A lone aspartate, the only acidic residue of the site, sits in a loop beside a largely hydrophobic patch on the ERCC4 domain-containing protein EP364R. This surface is the target for a series of variants of a 64-residue minibinder.

Target sequence: MVIQIDTREKAKAIRSIEAEFEKQNIQHFSSKLYVGDYMSLDNPRLCIDRKQNLNELCSNVSSVPQKGKDGRIRRDKEGKVMTDLARFSAELDRAQKNGIKIIILCEHGKGMRTLDDVKNWNNPRLRTSPLAMSGKRLHQILLTLSKTYNFDIVFCDKRNTGKEIIRILGGNTSE

Starting binder sequence: DILIVRLKSDNLEELKEQMIEIAGIVFSKKYKKIKVDFSFLSEKNKKIFKYWIKQHGFPELEEI

Structure prediction before any mutation:
């Protein structure tokens, strides 16, 4: 198995993941990926999109308008307001239209197994930011997006990310 | 700039090695287009290679 790692996955940030690949004799290289962060050359129709925690997912699904350097609301070339949700949805749409399956791998520790468990997540940022996204709201958004774009979500402890990438891409689930 | 690739074998392991080499070249230079000679490839391996190219985000793929 040869794993392609997207260039936006910086070497310092993924050192433990690469160490696991080396430990298991998994050849890997860094090159830009159109969709996702990790792909095996054995199955280019499957990719992993790594999320460092549930709050990164909260950011990805944010409907807050993006602002440019001048403080004005950013719009795409069709005049639509740019948001992180629109950007995330566009990536999901690109994958679906090109027949690429996305597995979101969220590095969230104990107690989180499935998407349904997200609704019970008590976001610690709510203690200091009343506008922070609740687990219930994040669950609703992710459920809608997963049905629309047909991606799956997997959770793992950060210590196991490299092993999970190898397991998912190594393909006892491929059919 | 245009990258020209001639695929000489329908062997999947050799095609993977060529794809790794192409990825290294693309990473070091910015190409607007890739031209690929698929004449030696089965339809199955041609589709696989096109999926690999698609994942490299080439703005334009042309068959020679």

Every structure here is computed rather than measured, as is every verdict on whether a mutation helps binding, harms it or leaves it alone.

The binder presents two helices. From the first, Lys16 pairs with that aspartate, target Asp42, while Ile20, Ala23 and Phe27 lie across a surface running from target Leu41 past Phe29 to Thr7. From the second, Tyr51 and Trp52 meet the target loop around Pro44, and Lys54, Gln55 and His56 supply hydrogen bonds. Each mutant is made from, and compared with, the working design: the best sequence so far, initially the starting binder.

## Mutant 1: K16M

Methionine replaces binder Lys16, the first-helix residue that forms a salt bridge with target Asp42. The mutant comes out behind in the prediction. No reliable bound arrangement emerges, so its contacts cannot be described. Methionine has much of lysine's reach without its charge, which suggests that the lost ion pair is the cost.

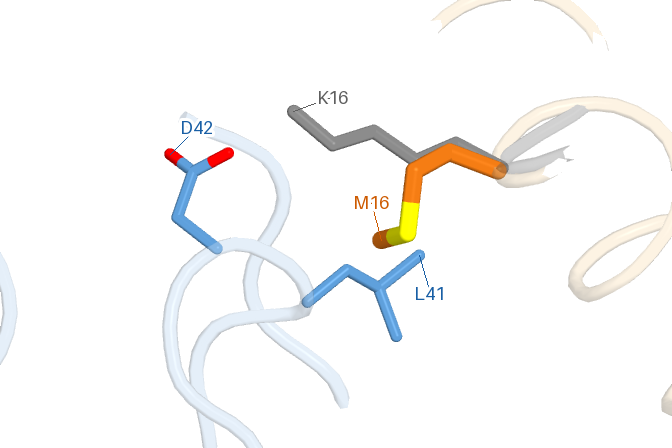
K16M laid onto the earlier design's pose, with the old side chain in gray, the new one in orange and target Leu41 and Asp42 in blue. Each close-up shows one of several predicted models, with close polar atoms joined by dashes; the text counts only contacts that most of the models share.

## Mutant 2: Q55E

Binder Gln55, in the second helix, becomes glutamate. The glutamine rests against target Leu33, Met39 and Ile100 and hydrogen-bonds to the backbone of Tyr34 and Val35, while its own main chain also bonds to Tyr34. In the prediction, Q55E falls behind, and its placement is uncertain. Glutamate has nearly the same shape, but it probably suffers from carrying a charge among hydrophobic residues and lacking the amide's hydrogen-bond donor.

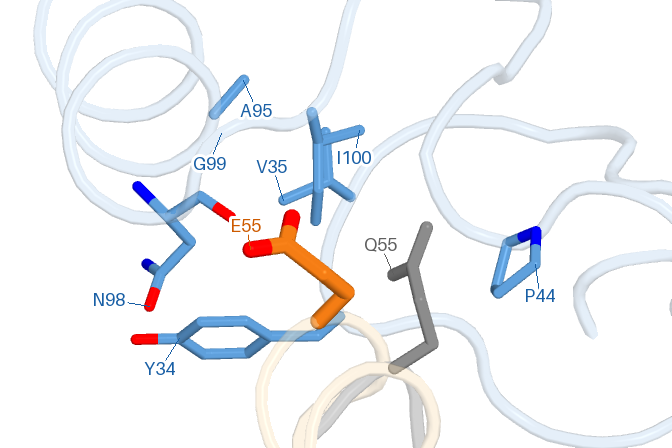
Q55E laid onto the earlier design's pose, near target Tyr34, Val35, Pro44 and Ile100.

## Mutant 3: Q55I

Isoleucine now takes the place of binder Gln55, whose amide reaches the main chain of target Tyr34 and Val35. The prediction puts this mutant behind the working design and gives it no dependable pose. A hydrophobic side chain might suit target Leu33 and Ile100, but apparently cannot make up for the amide's hydrogen bonds.

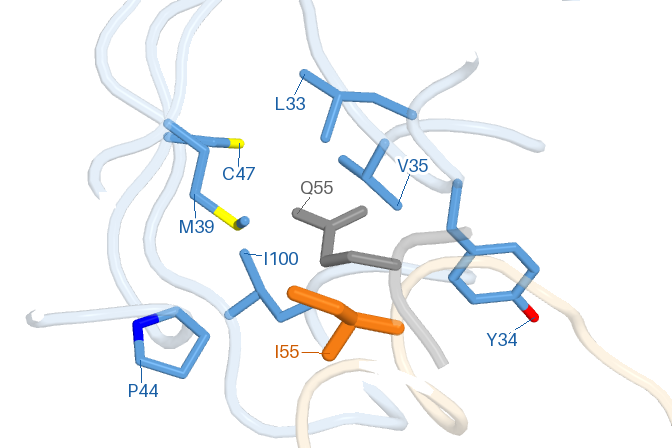
Q55I among target Leu33, Tyr34, Val35, Met39 and Ile100.

## Mutant 4: K16I

Binder Lys16, the partner of target Asp42, is changed to isoleucine. This mutant comes out behind, with no well-defined predicted complex. As with methionine, the missing positive charge is the simplest explanation, and a short, branched side chain may be a further handicap.

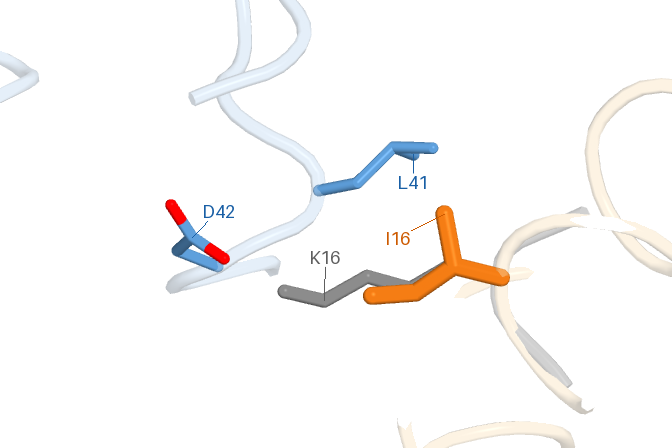
K16I superimposed on the earlier design's pose, beside target Leu41 and Asp42.

## Mutant 5: G57V

Valine is substituted for Gly57, a binder loop residue just past the second helix that only grazes target Tyr34. The mutation leaves the binder behind in the prediction, without a settled position. So faint a contact does not explain the result, though glycine may allow a turn at the helix end that valine cannot easily adopt.

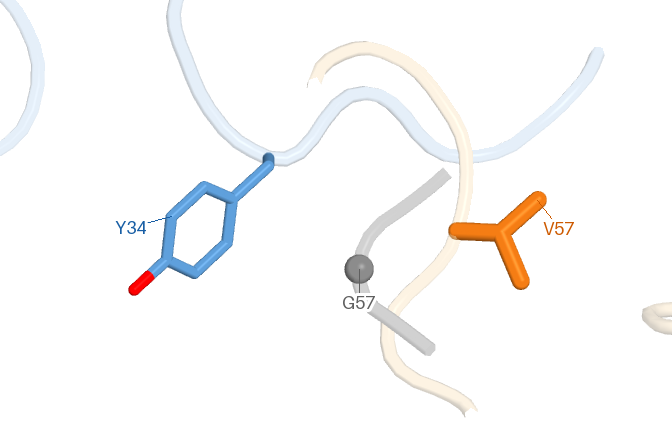
G57V laid onto the earlier design's pose, next to target Tyr34.

## Mutant 6: Y51R

In the binder's second helix, Tyr51 lies against target Pro44 and Arg45, and here it becomes arginine. Y51R comes out behind in the prediction, and its contacts remain unresolved. Aromatic rings sit well against proline, so the exchange plausibly sacrifices that fit while bringing a positive charge close to target Arg45.

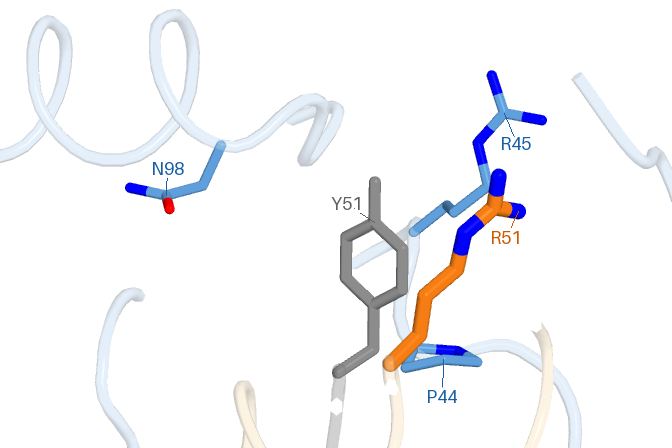
Y51R with target Pro44, Arg45 and Asn98.

## Mutant 7: A23K

Lysine replaces binder Ala23, whose methyl group projects from the first helix onto target Phe29. The prediction places the mutant behind and yields no trustworthy complex. Alanine probably lets the helix approach the target strand closely, leaving little room for a long, charged side chain.

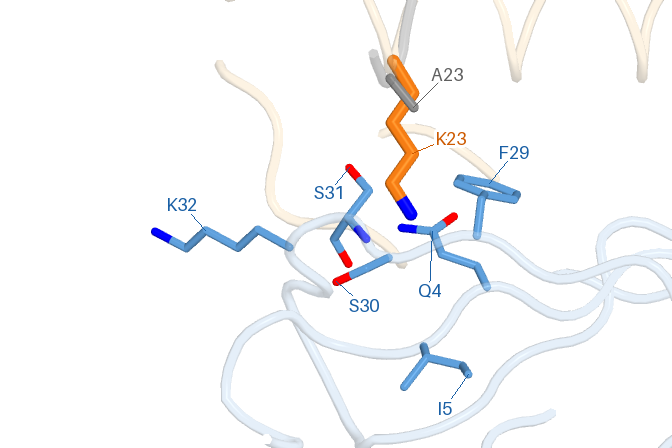
A23K laid onto the earlier design's pose, near target Gln4, Phe29, Ser30 and Ser31.

## Mutant 8: Q55F

Phenylalanine is introduced at binder position 55, where glutamine lies among target Leu33, Met39 and Ile100 and bonds to the adjoining loop backbone. It comes out behind in the prediction, with no clear binding geometry. The ring may be too bulky, but it also shares a likely defect with glutamate and isoleucine: none has a side chain that donates a hydrogen bond.

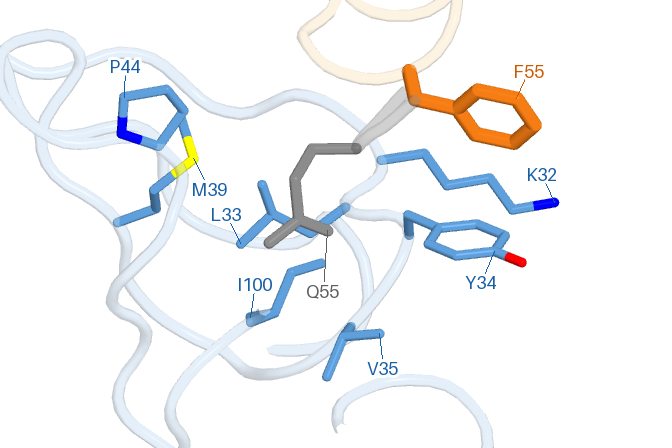
Q55F surrounded by target Leu33, Tyr34, Val35, Met39 and Ile100.

## Mutant 9: A23Q

Binder Ala23, in contact with target Phe29, is lengthened to glutamine. The mutant trails the working design in the prediction and cannot be placed with confidence. Because neutral glutamine and charged lysine both lose ground, size or polarity is a likelier cause than charge alone.

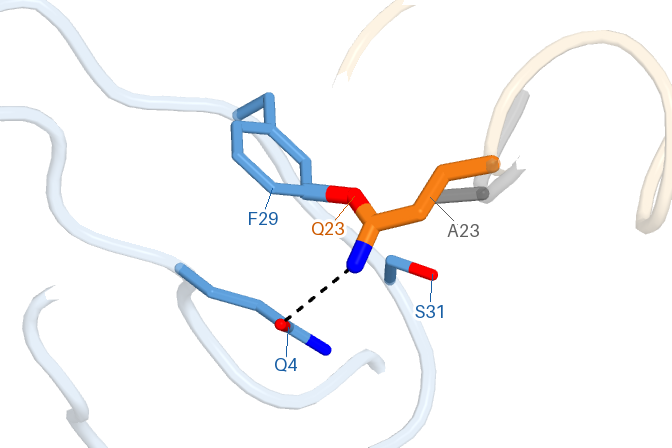
A23Q with target Gln4, Phe29 and Ser31.

## Mutant 10: I20F

Ile20, in the binder's first helix, nestles against target Val2, Phe29 and Leu41. Changing it to phenylalanine puts the mutant behind in the prediction, and the new interface is undetermined. Both residues are hydrophobic, so the difference presumably lies in shape, with a broad, rigid ring fitting this patch less well.

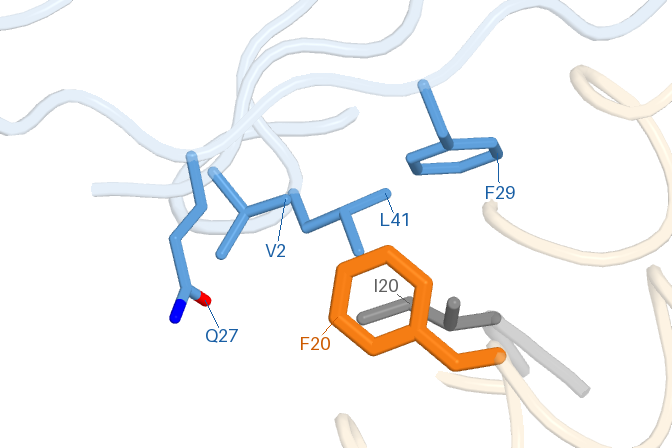
I20F facing target Val2, Gln27, Phe29 and Leu41.

## Mutant 11: Y51W

Tryptophan stands in for binder Tyr51, the ring that covers target Pro44 and Arg45. In the prediction it comes out behind, and no convincing pose is found. Aromatic character alone seems insufficient here; the dimensions of tyrosine, or its hydroxyl, may matter as well.

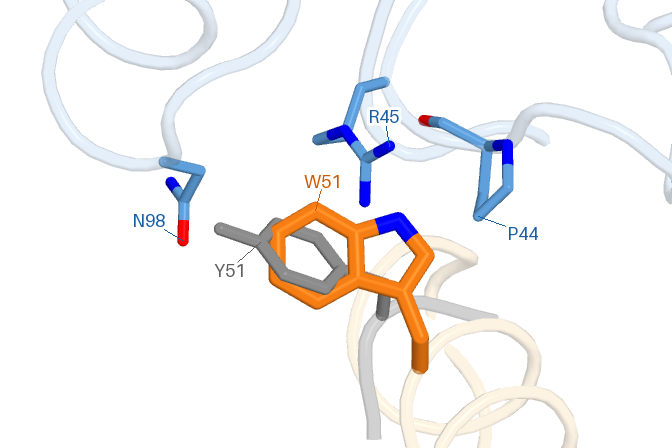
Y51W beside target Pro44, Arg45 and Asn98.

## Mutant 12: K16D

Aspartate reverses the charge of binder Lys16, which pairs with target Asp42. The reversal comes out behind in the prediction and leaves the binder's orientation in doubt. An attraction would be exchanged for a repulsion, consistent with the inference from the neutral replacements that this position benefits from a positive charge.

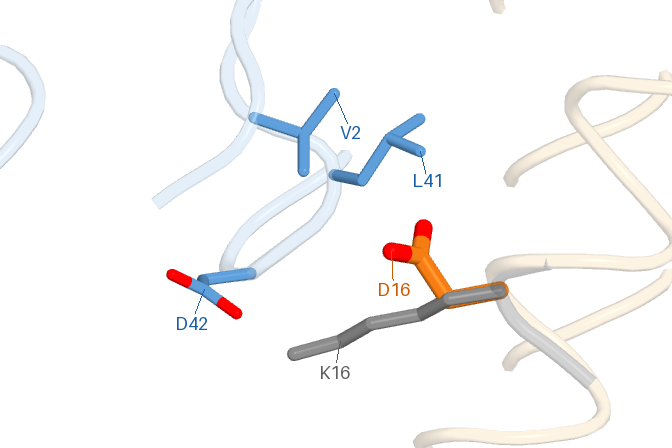
K16D superimposed on the earlier design's pose, with target Val2, Leu41 and Asp42.

## Mutant 13: Y51K

Binder Tyr51, resting on target Pro44 and Arg45, is mutated to lysine. The prediction ranks the mutant behind, with a complex too uncertain to interpret. Like arginine, lysine offers a flexible cation where there was a ring. Together with the tryptophan result, this suggests a fairly specific fit for tyrosine.

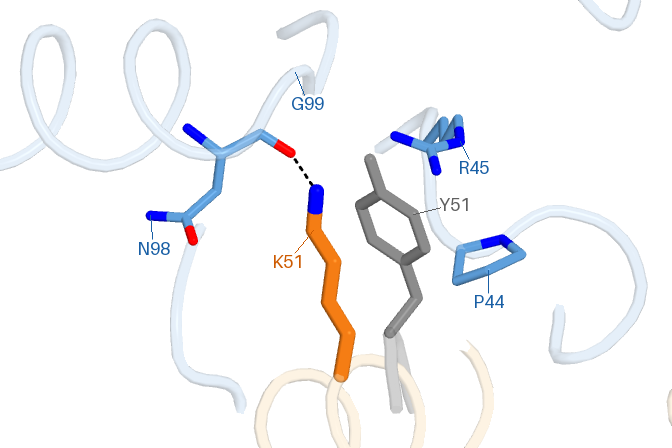
Y51K near target Pro44, Arg45, Asn98 and Gly99.

## Mutant 14: H56F

At the end of the binder's second helix, His56 hydrogen-bonds to target Ser31 and is here exchanged for phenylalanine. H56F lands behind in the prediction, lacking a reliable bound position. Phenylalanine keeps a flat ring but has no nitrogen atoms, so it probably serves this polar part of the site poorly.

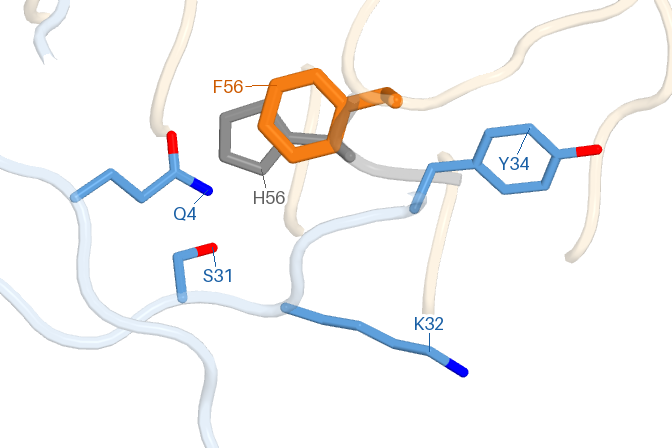
H56F with target Gln4, Ser31, Lys32 and Tyr34.

## Mutant 15: K16L

Leucine replaces binder Lys16 opposite target Asp42. It comes out behind in the prediction, and no firm contacts can be assigned. Leucine is well suited to helices, so the loss of the salt bridge, common to all four replacements, is a better explanation than helix stability. The working design is still the starting sequence.

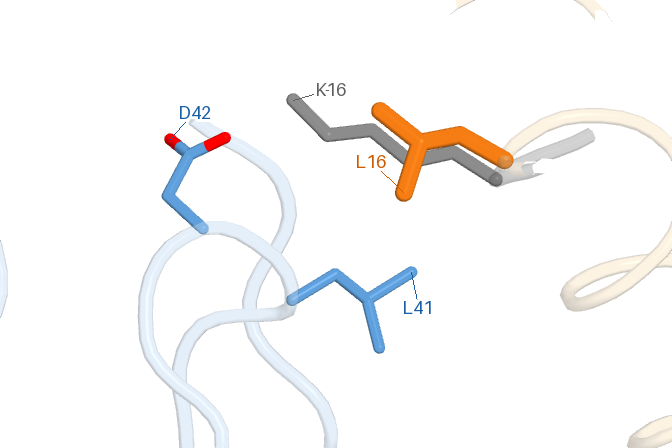
K16L laid onto the earlier design's pose, alongside target Leu41 and Asp42.

## Mutant 16: F27K

Lysine replaces binder Phe27, a first-helix residue that leans on target Thr7. The mutant comes out far ahead in the prediction, and F27K is carried into the working design.

The new lysine only brushes target Ser30, but contacts shift elsewhere. Binder Met19 now meets target Leu41, and binder Tyr51 reaches target Gly99. Binder Trp52 trades its hydrogen bond to the backbone of target Leu41 for one to Gln4, while binder His56 loses its bond to target Ser31. Since lysine contributes so little directly, the gain may come from removing a bulky hydrophobic ring from a polar edge of the site, allowing both helices to settle differently.

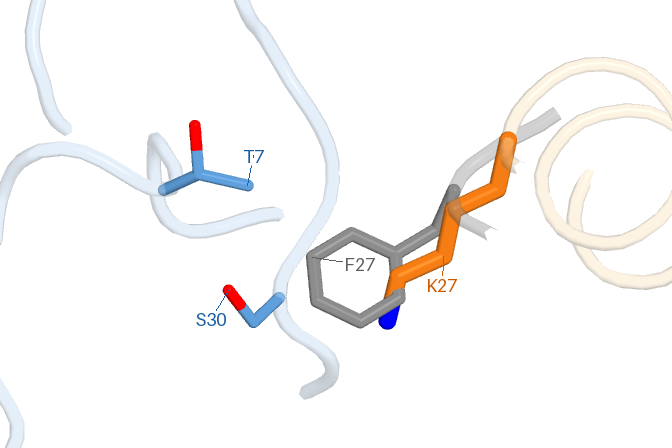
F27K with target Thr7 and Ser30.

## Mutant 17: V26L

Binder Val26, a first-helix residue with no persistent target contact, becomes leucine. The prediction puts this mutant ahead, so V26L joins F27K in the working design. Leucine makes no lasting contact either, and the interface therefore does not explain the gain. One possibility is that leucine, which favors helices more than valine does, steadies the binder's own fold.

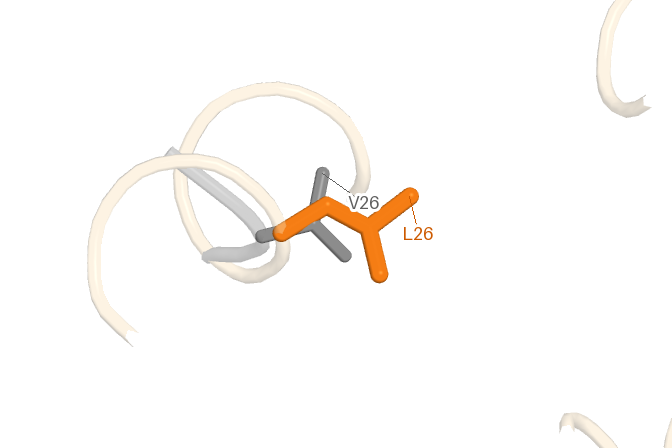
V26L, with no target residue close enough to be drawn.

## Mutant 18: Q55I with V26L and F27K

Isoleucine is tried at binder position 55 in the updated working design, where glutamine touches target Leu33, Val35 and Ile100 and bonds to the backbone of Tyr34 and Val35. The mutant comes out far behind in the prediction, and glutamine is retained.

This time the contacts can be read. Isoleucine lies against target Leu33, Met39, Pro44, Cys47 and Ile100 and keeps the main-chain bond to Tyr34, but the side-chain hydrogen bonds disappear. Elsewhere, binder Ile20 moves from target Leu41 to Val2, binder Tyr51 leaves target Gly99, and binder Lys54 loses its bond to the backbone of target Asn98. Ample hydrophobic contact apparently cannot replace an amide that satisfies the target's backbone and may hold the helix in register.

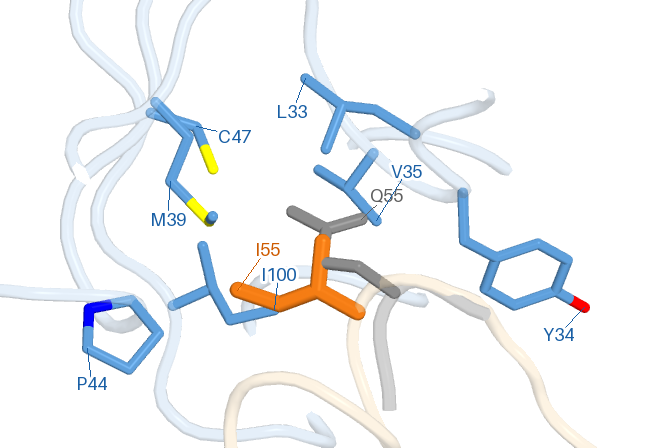
Q55I with target Leu33, Tyr34, Val35, Met39, Pro44, Cys47 and Ile100.

## Mutant 19: W52I

Binder Trp52, in the second helix, spans target Met39, Leu41 and Pro44 and hydrogen-bonds to Gln4. With isoleucine in its place, the binder falls far behind in the prediction, and the mutation is not kept. No credible pose remains. The smaller side chain probably cannot cover the same hydrophobic surface, and it has no counterpart to the indole's hydrogen-bond donor.

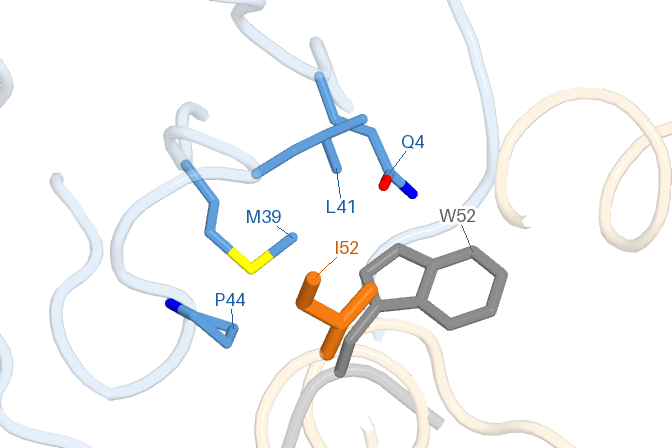
W52I laid onto the earlier design's pose, among target Gln4, Met39, Leu41 and Pro44.

## The resulting design and the needs of the site

The best design of the series carries V26L and F27K, and it comes out far ahead of the starting binder in the prediction, with a confidently modelled interface.

Final binder sequence: DILIVRLKSDNLEELKEQMIEIAGILKSKKYKKIKVDFSFLSEKNKKIFKYWIKQHGFPELEEI

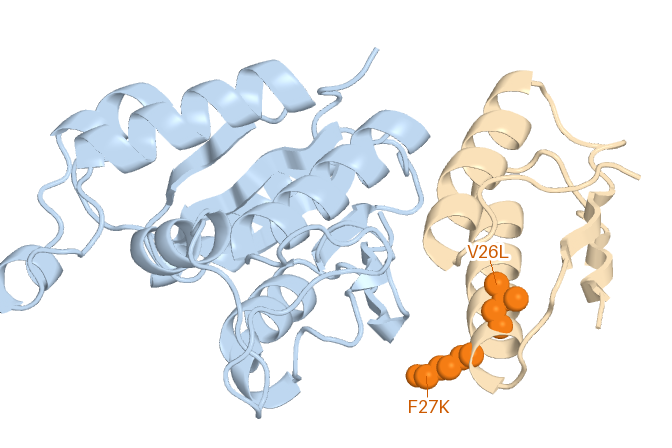
The whole final complex, with the target in pale blue, the binder in pale orange and the side chains changed by V26L and F27K as orange spheres.

On the binder's second helix, the predictions favor side chains that combine close fit with hydrogen bonding. Position 55 prefers glutamine, whose amide engages the backbone of target Tyr34 and Val35, over the acidic and hydrophobic alternatives tried. Position 52 favors tryptophan, covering target Met39, Leu41 and Pro44 while bonding to Gln4. Tyrosine at 51 suits target Pro44, Arg45 and Gly99, and is preferred to a larger ring or a cation. Histidine at 56, which bonds to target Gln4 in the final model, is preferred to a nonpolar ring, and glycine at 57 to valine.

On the first helix, the predictions favor a positive charge at 16 opposite target Asp42, an aliphatic isoleucine at 20 against target Phe29 and Leu41, and a small residue at 23. Binder Met19, Ile48 and Lys54 also contact the target, and binder Glu13 lies near the like charge of target Asp42, but none of these is varied, so their preferences remain open. Away from the core, lysine is favored over phenylalanine at 27, and leucine over valine at 26. For predicted binding, the changes to avoid are removing the charge at 16, adding bulk at 20 or 23, and giving up the rings and hydrogen-bonding groups of the second helix.